The starting design is a nanobody set against a nitroreductase domain-containing protein. Every structure and outcome here comes from a computer model, and none has been tested in the laboratory.

Target sequence: MTNMDSIDFLEFVSSRQSVRAYDTNRPVEKEKIERILETARLSPSACNAQPWHIIVVDDPVIKNRVADATSARALGMNHFTKQAPVHLVLVEEKVNLSSGIGGWVKQKDYAQMDLGVIAAHIVLAAHAEGLGSCILGWFNEPAMREILSIPDSKRVWLDITIGYSTQSLREKKRKQINEIVSYNGYKKG

Starting nanobody: QVQLVESGGGLVQAGGSLRLSCAASGATDNINLMTWFRQAPGKEREFVAAVIILSGFTTYLPSVKGRFTISRDNAKNTVYLQMSSLKPEDTAVYYCGGEEARKSYYQKPKEYWGQGTQVTVSS

The predicted pose of the binder on its target:
């Protein structure tokens, strides 16, 4: 059975899920965070710009304040984030690309795409360590900046909770492959 | 903790069909990969088909693709192998295997095996 290496990665990816319930009594080992951060560091970016800064939030008092910034109680959102012992907060770093014609021909904001790529590396690496995670894109950004001493000029795009999950595995609901893939042209099978 | 029991094997003429069943019992909540293997006399065990439970993804040995279909009953802990257009070279003991979702990258998942069911395809 284990000789089927070709599907092992797919099985692994299929069991990574957004976790919204964490074991509050189980800390996350520093060595696991270190390996997650190394995986994140190796993420690709447009022009190798690496337009990111990761703030590791593991102090219980600061973590609870960060979690409060992600909890929109008036909107009924994100109540679980205080359960996670670690938050990784992703700040966009504006970087100079090499001079030349690059800016003239570019029509996209690559920093936001790059932050999505590093977030994907982080959540897969957390899963590899036996940890659950959840990516949050909605929070009180000004409060986050104040809590974490982030300059007002910088954008905080994502908060990623990390901890040991108390949730059972759930079936993934995804569109069929033929709804999201075509060959040699748009809408071809 | 998890037991897998195959059924549905037997003798069939070439061109015929059989449906194999693999019933899982016990602590099955963490099983995420179900696989059919086969072993003919004097040959090594050969992968036939697999389904990833949480995603529904299926994959097949090239020589059986289009003839065999792996499926799962959502209401049961049962996985099926529908075999059609059977050939004498499909003759083998068919085994059901199951694996738990990995708890971490560093540990091999727990594996479970059924006892096998004989499929014989006569010329």
């Amino acid at each position: 059975m284990t000789n089927m290496d070709s599907i092992d990665f797919l099985e692994f990816v299929s069991s990574r899920q957004s976790v919204r319930a964490y074991d509050t009594n189980r800390p996350v080992e520093k060595e696991k965070i270190e390996r997650i951060l190394e995986t994140a560091r190796l993420s690709p970016s447009a022009c190798n710009a690496q337009p990111w800064h990761i703030i590791v939030v593991d102090d219980p008092v600061i973590k609870n304040r960060v979690a409060d910034a992600t909890s929109a109680r008036a909107l009924g959102m994100n109540h679980f984030t205080k359960q996670a012992p670690v938050h990784l907060v992703l700040v966009e770093e504006k970087v100079n690309l090499s001079s030349g014609i690059g800016g003239w021909v570019k029509q996209k904001d690559y920093a936001q795409m790059d932050l999505g790529v590093i977030a994907a590396h982080i959540v897969l690496a957390a899963h590899a360590e036996g940890l659950g995670s959840c990516i949050l894109g909605w929070f009180n950004e000004p409060a986050m900046r104040e809590i974490l001493s982030i300059p007002d000029s910088k954008r905080v795009w994502l908060d990623i909770t990390i901890g040991y999950s108390t949730q059972s595995l759930r079936e993934k609901k995804r569109k069929q492959i033929n709804e999201i893939v075509s060959y040699n042209g748009y809408k071809k099978g | 903790q998890v037991q897998l029991v195959e059924s549905g094997g037997g003798l069939v003429q070439a061109g015929g069909s059989l449906r194999l069943s693999c019933a899982a019992s016990g602590a099955t909540d963490n099983i995420n990969l179900m696989t059919w293997f086969r072993q003919a006399p004097g040959k090594e065990r050969e992968f036939v088909a697999a389904v990833i439970i949480l995603s529904g993804f299926t994959t097949y040995l090239p020589s059986v693709k289009g003839r065999f279909t792996i499926s799962r009953d959502n209401a049961k802990n049962t996985v099926y192998l529908q075999m059609s257009s059977l050939k004498p070279e499909d003759t083998a003991v068919y085994y059901c295997g199951g694996e738990e979702a990995r708890k971490s990258y560093y540990q091999k998942p727990k594996e479970y095996w059924g006892q096998g069911t004989q499929v014989t395809v006569s010329s």

Residues are numbered sequentially along each chain, without an antibody numbering scheme.

The nanobody sits mainly on a helix near the target's N-terminus. In CDR1, N32 hydrogen-bonds to target E11 and S14, and L33 rests against target I7. In CDR2, I52, F57 and T59 cover target I7, L10 and E11, while L54 lies between the helix and the target loop around L169. Framework F47 meets target M4. In CDR3, E99 is near target D8, and Y105 forms a backbone hydrogen bond with target A128.

Each variant is compared with the parent sequence, the best design up to that point.

## Variant 1: CDR2 and CDR3

What does I53K/F57Y/A101R do to the starting design?

Prediction: The variant ranks higher and becomes the parent sequence. A101 only grazed target E11, S15 and L169, whereas the longer arginine settles against L169. Y57 keeps the contact with target L10, and K53 comes within reach of target E171. Added packing and complementary charge may both help, but their effects cannot be separated.

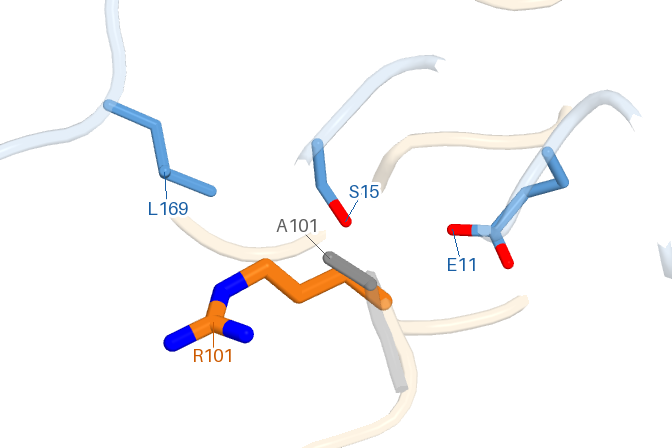
A101R near target E11, S15 and L169, with the old side chain gray, the new one orange and target residues blue. These views use one predicted model apiece and draw its polar contacts as dashes; a bond that most other predictions lack is treated as absent in the text.

## Variant 2: along CDR3

How does R101A/R102Y/Q107R compare?

Prediction: It ranks lower. Alanine gives up the firm contact with target L169. Y102 retains arginine's contact with target F12 and adds E11, but binder N32 loses its packing and a hydrogen bond there. Position 107 stays clear of the target. The losses may outweigh the gain.

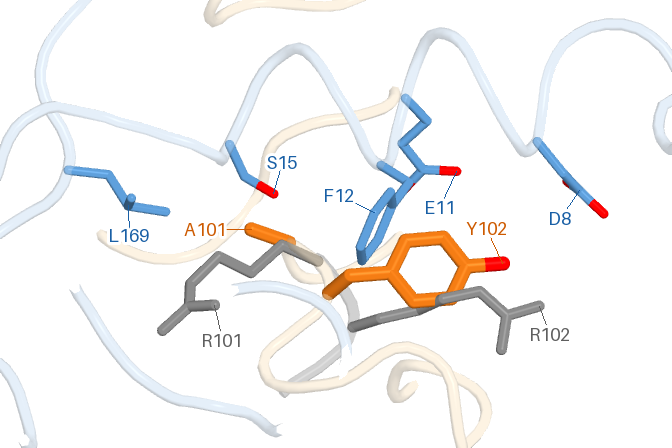
R102Y and R101A beside target E11, F12, S15 and L169.

## Variant 3: leucine at 105

What follows from Y105L alone?

Prediction: The rank is essentially unchanged, and the parent sequence stays. Like tyrosine, leucine touches target F12 and A128 and keeps the backbone hydrogen bond. It also reaches target M4. An aromatic ring seems dispensable here.

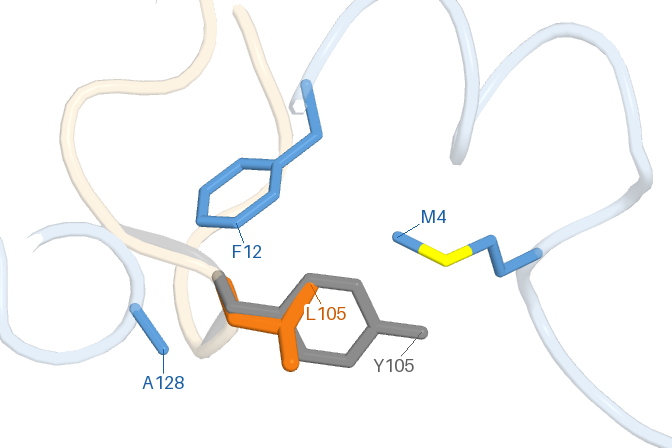
Y105L with target M4, F12 and A128.

## Variant 4: positions 54, 57 and 105

What is the effect of L54H/Y57I/Y105W?

Prediction: The predicted effect is negative. H54 keeps target L169 but loses leucine's contacts with S14 and S15 and its backbone bond to K172. The salt bridge from binder R72 to target E171 also disappears. I57 still meets target L10, and W105 extends to target D8 and F9, so a poorer fit around position 54 is the likeliest cause.

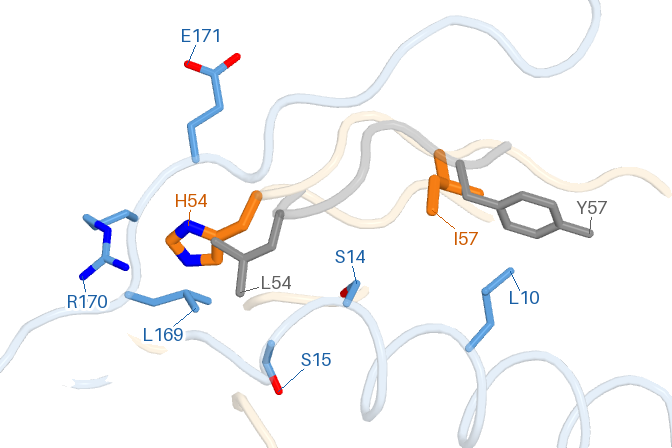
L54H and Y57I near target L10, S14, S15 and L169.

## Variant 5: charge at 99

How does the design respond to E99R?

Prediction: It is expected to be a stronger binder, and R99 is carried forward. Glutamate placed a negative charge beside the negative target D8, and arginine forms a salt bridge with it instead. As the only replacement, it earns the credit, probably by turning repulsion into attraction.

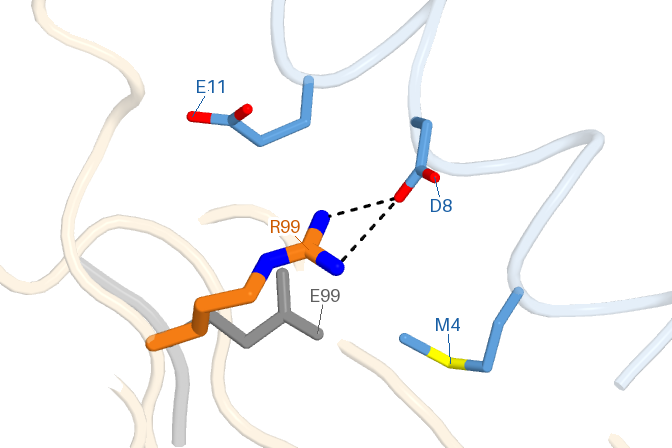
E99R beside target M4, D8 and E11.

## Variant 6: positions 101, 102 and 105

Where does R101A/R102Y/Y105L land?

Prediction: It comes out about level and is not kept. A101 loosens the contact with target L169, and Y102 trades a salt bridge to target D8 for contacts with E11, F12 and S15. L105 preserves tyrosine's contacts, and binder Y106 gains a hydrogen bond to target R35. Gains may balance losses. The same replacements at 101 and 102 appeared in variant 2, so their effect seems to depend on context.

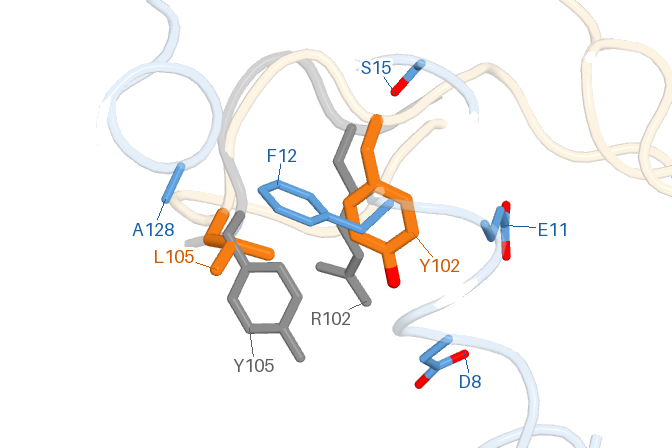
R102Y and Y105L among target D8, E11, F12, S15 and A128.

## Variant 7: position 105 alongside R99

Does Y105L behave differently with R99 present?

Prediction: The model again sees little difference, so Y105 remains. Contacts with target F12 and A128 persist. Binder Y106 gains a hydrogen bond to target E129, while R102 loses its salt bridge to target D8, which suggests that this bridge is not essential.

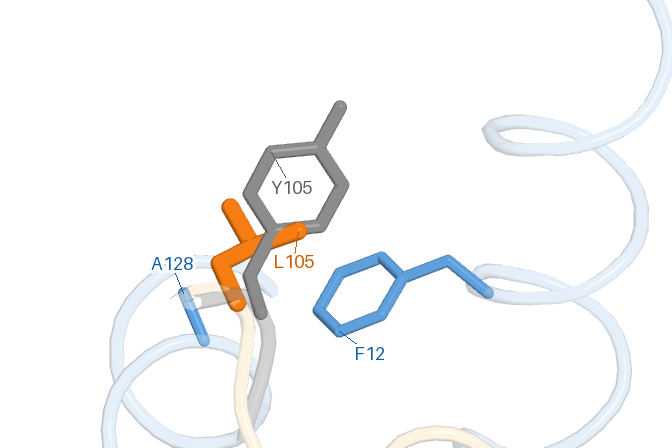
Y105L against target F12 and A128.

## Variant 8: hydroxyls in CDR2

What happens with L54T/Y57S/T59S?

Prediction: This is a poorer predicted binder. T54 keeps the target loop contacts and hydrogen-bonds to S14, but S57 no longer reaches target L10, and S59 only brushes the I7 that threonine covered. The new hydrogen bonds apparently do not repay the lost hydrophobic contact.

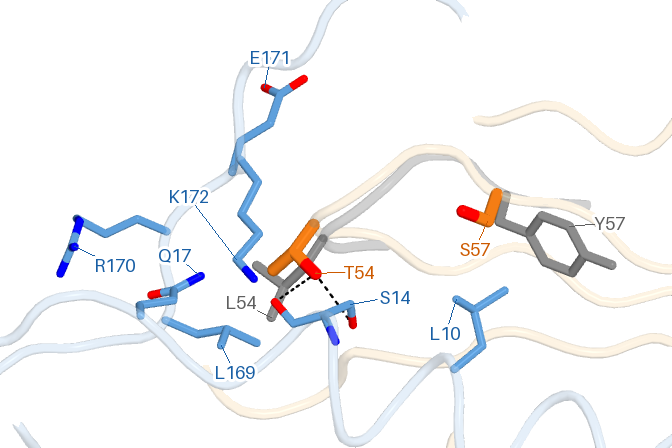
L54T and Y57S near target L10, S14, L169 and K172.

## Variant 9: positions 102 and 105

How does R102S/Y105H fare?

Prediction: By the model, it is less likely to bind. S102 exchanges the salt bridge to target D8 for hydrogen bonds to E11 and contact with F12. H105 holds target A128 but, unlike tyrosine, leucine or tryptophan, misses F12. That loss may matter, even though binder Y106 adds hydrogen bonds to target R35 and E129.

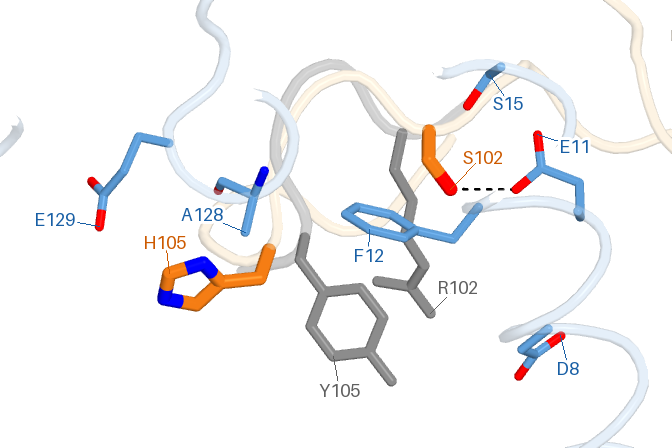
R102S and Y105H with target D8, E11, F12 and A128.

## Variant 10: positions 52, 54 and 104

What comes of I52T/L54G/S104F?

Prediction: It ranks far lower, and the model cannot place the nanobody reliably. In the parent sequence, I52 covers target L10 and E11, L54 spans helix and loop, and S104 skims target H127 to G130. Shrinking the CDR2 side chains could hollow out the interface, and phenylalanine could crowd its edge, but no new contacts are available to confirm either idea.

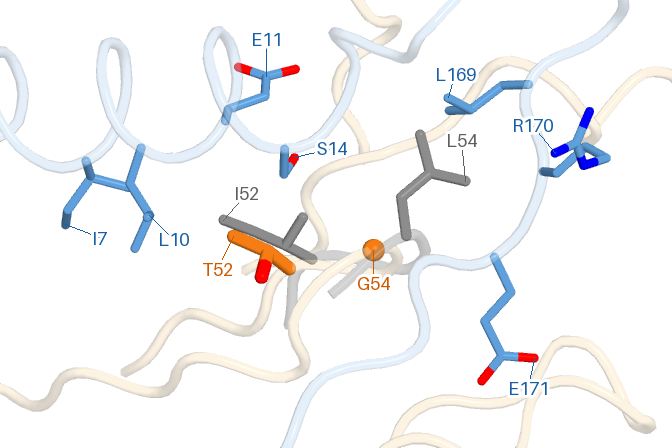
L54G and I52T near target L10, E11, S14 and L169.

## Variant 11: positions 102 and 106

What does R102L/Y106F change?

Prediction: The variant is expected to be a weaker binder. L102 leans on target F12 instead of pairing with D8, and binder Y105 loses its own contact with F12, as position 105 did in variant 9. F106, like tyrosine, only skirts target A128 and E129. The shared loss at F12 offers a tentative explanation.

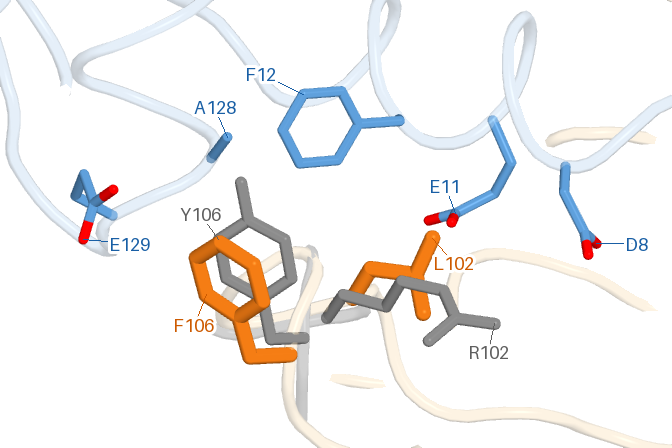
R102L and Y106F around target D8, F12, A128 and E129.

## Variant 12: across the CDRs

How does the model judge N32F/I52W/Y106R?

Prediction: The predicted effect is strongly negative, with no trustworthy arrangement of the complex. Phenylalanine cannot make N32's side-chain hydrogen bonds to target E11 and S14, and tryptophan may not fit where I52 meets target L10. Y106 had only marginal contact. Any of the replacements could contribute.

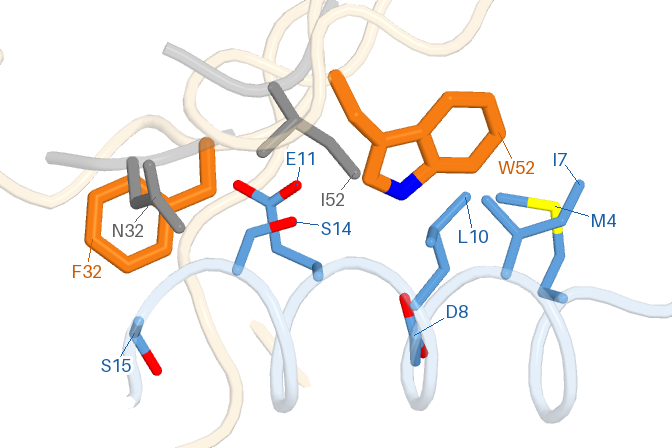
I52W and N32F along target I7, L10, E11 and S14.

## Variant 13: histidine at 52

What does I52H do by itself?

Prediction: It is a much poorer predicted binder, and its placement is uncertain. This isolates position 52, where isoleucine lay against target L10 and E11. A polar ring probably suits that spot badly. Threonine and tryptophan also accompanied large drops, which points to a need for both the right size and a nonpolar surface.

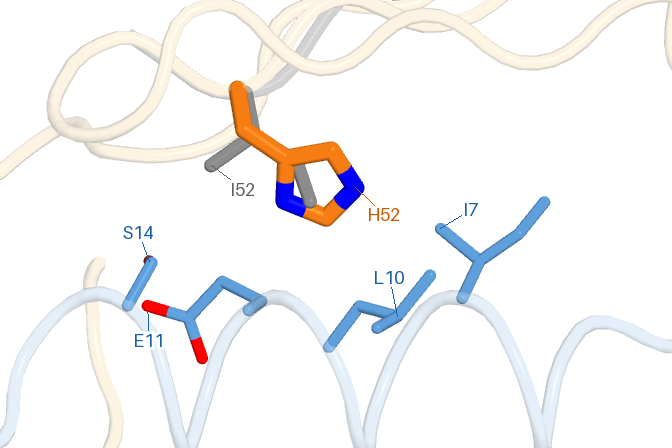
I52H beside target I7, L10, E11 and S14.

## Variant 14: positions 32, 59 and 104

Where does N32P/T59D/S104G rank?

Prediction: It ranks far lower, without a dependable binding position. Proline removes the side chain that bonded to target E11 and S14, aspartate brings charge to the contact with hydrophobic target I7, and glycine may loosen CDR3 near target A128. Which matters most is unresolved.

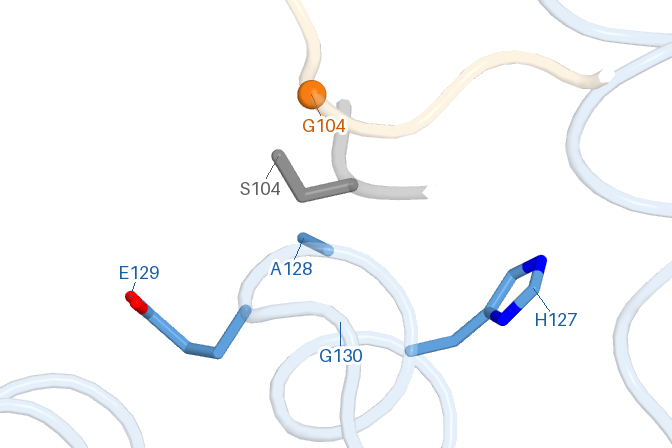
S104G near target H127 to G130, with the variant laid onto the earlier design's pose.

## Variant 15: proline at 103

Does K103P make a difference?

Prediction: The predicted effect is roughly neutral, and K103 is retained. Lysine had only glancing contact with target H127 and G130, and proline just grazes G130, so there was probably little to lose.

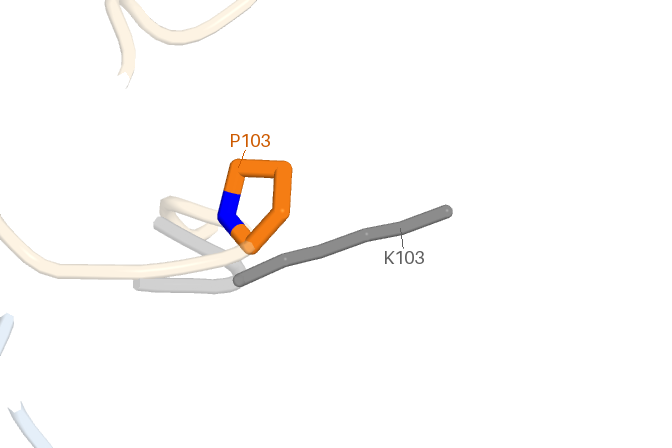
K103P, with no target residue close enough to be drawn.

## Variant 16: positions 55 and 105

What results from S55A/Y105L?

Prediction: By the model, it is more likely to bind, and both replacements are kept. A55, like serine, sits at the fringe of target S14. L105 maintains the contacts with target F12 and A128, and binder L33 gains target M4. Y105L alone was neutral on this parent sequence, implicating S55A or the pairing, though the contacts do not show why.

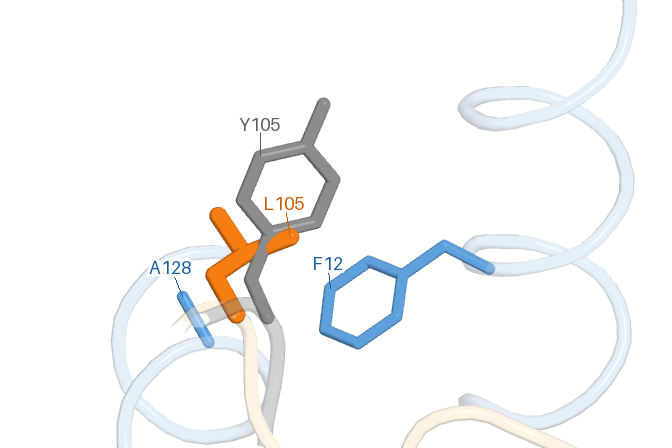
Y105L next to target F12 and A128.

## The resulting design

Variant 16 is the best overall, carrying I53K/S55A/F57Y/E99R/A101R/Y105L. It ranks far higher than the start, with moderate confidence in its predicted interface.

Final nanobody: QVQLVESGGGLVQAGGSLRLSCAASGATDNINLMTWFRQAPGKEREFVAAVIKLAGYTTYLPSVKGRFTISRDNAKNTVYLQMSSLKPEDTAVYYCGGRERRKSLYQKPKEYWGQGTQVTVSS

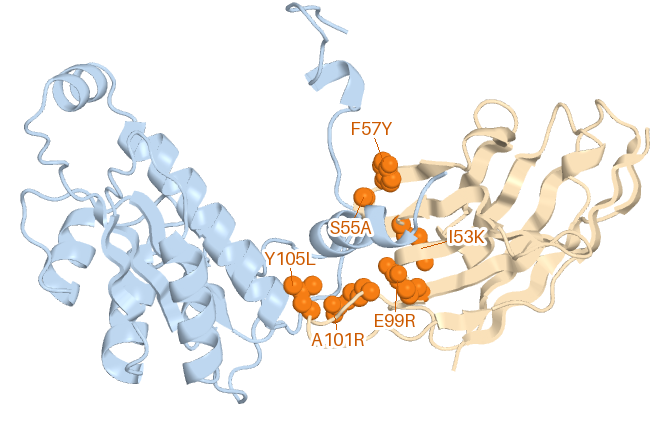
The final complex, with the target pale blue, the binder pale orange and side chains that differ from the start as orange spheres.

## What this target wants

The predictions favor hydrophobic coverage of the target's N-terminal helix. Binder I52 against target L10 and E11 has the clearest support. Beside it, they favor leucine at 54 joining the helix to the L169 loop, a large side chain at 57 over L10, and threonine at 59 over I7.

The helix's acidic residues call for polar partners. Binder R99 bridges target D8 and E11 in the final design, and N32 hydrogen-bonds to E11 and S14, although N32 was never replaced alone. At binder position 105, leucine or tyrosine covers target F12 and A128 while the backbone bonds to A128. R101 against target L169 belongs to the best design, but the evidence for it is mixed.

The predictions disfavor a negative charge near target D8 and histidine at 52. Less certainly, they argue against other changes at 32 or 52, small polar side chains across CDR2, and replacements that pull position 105 away from target F12.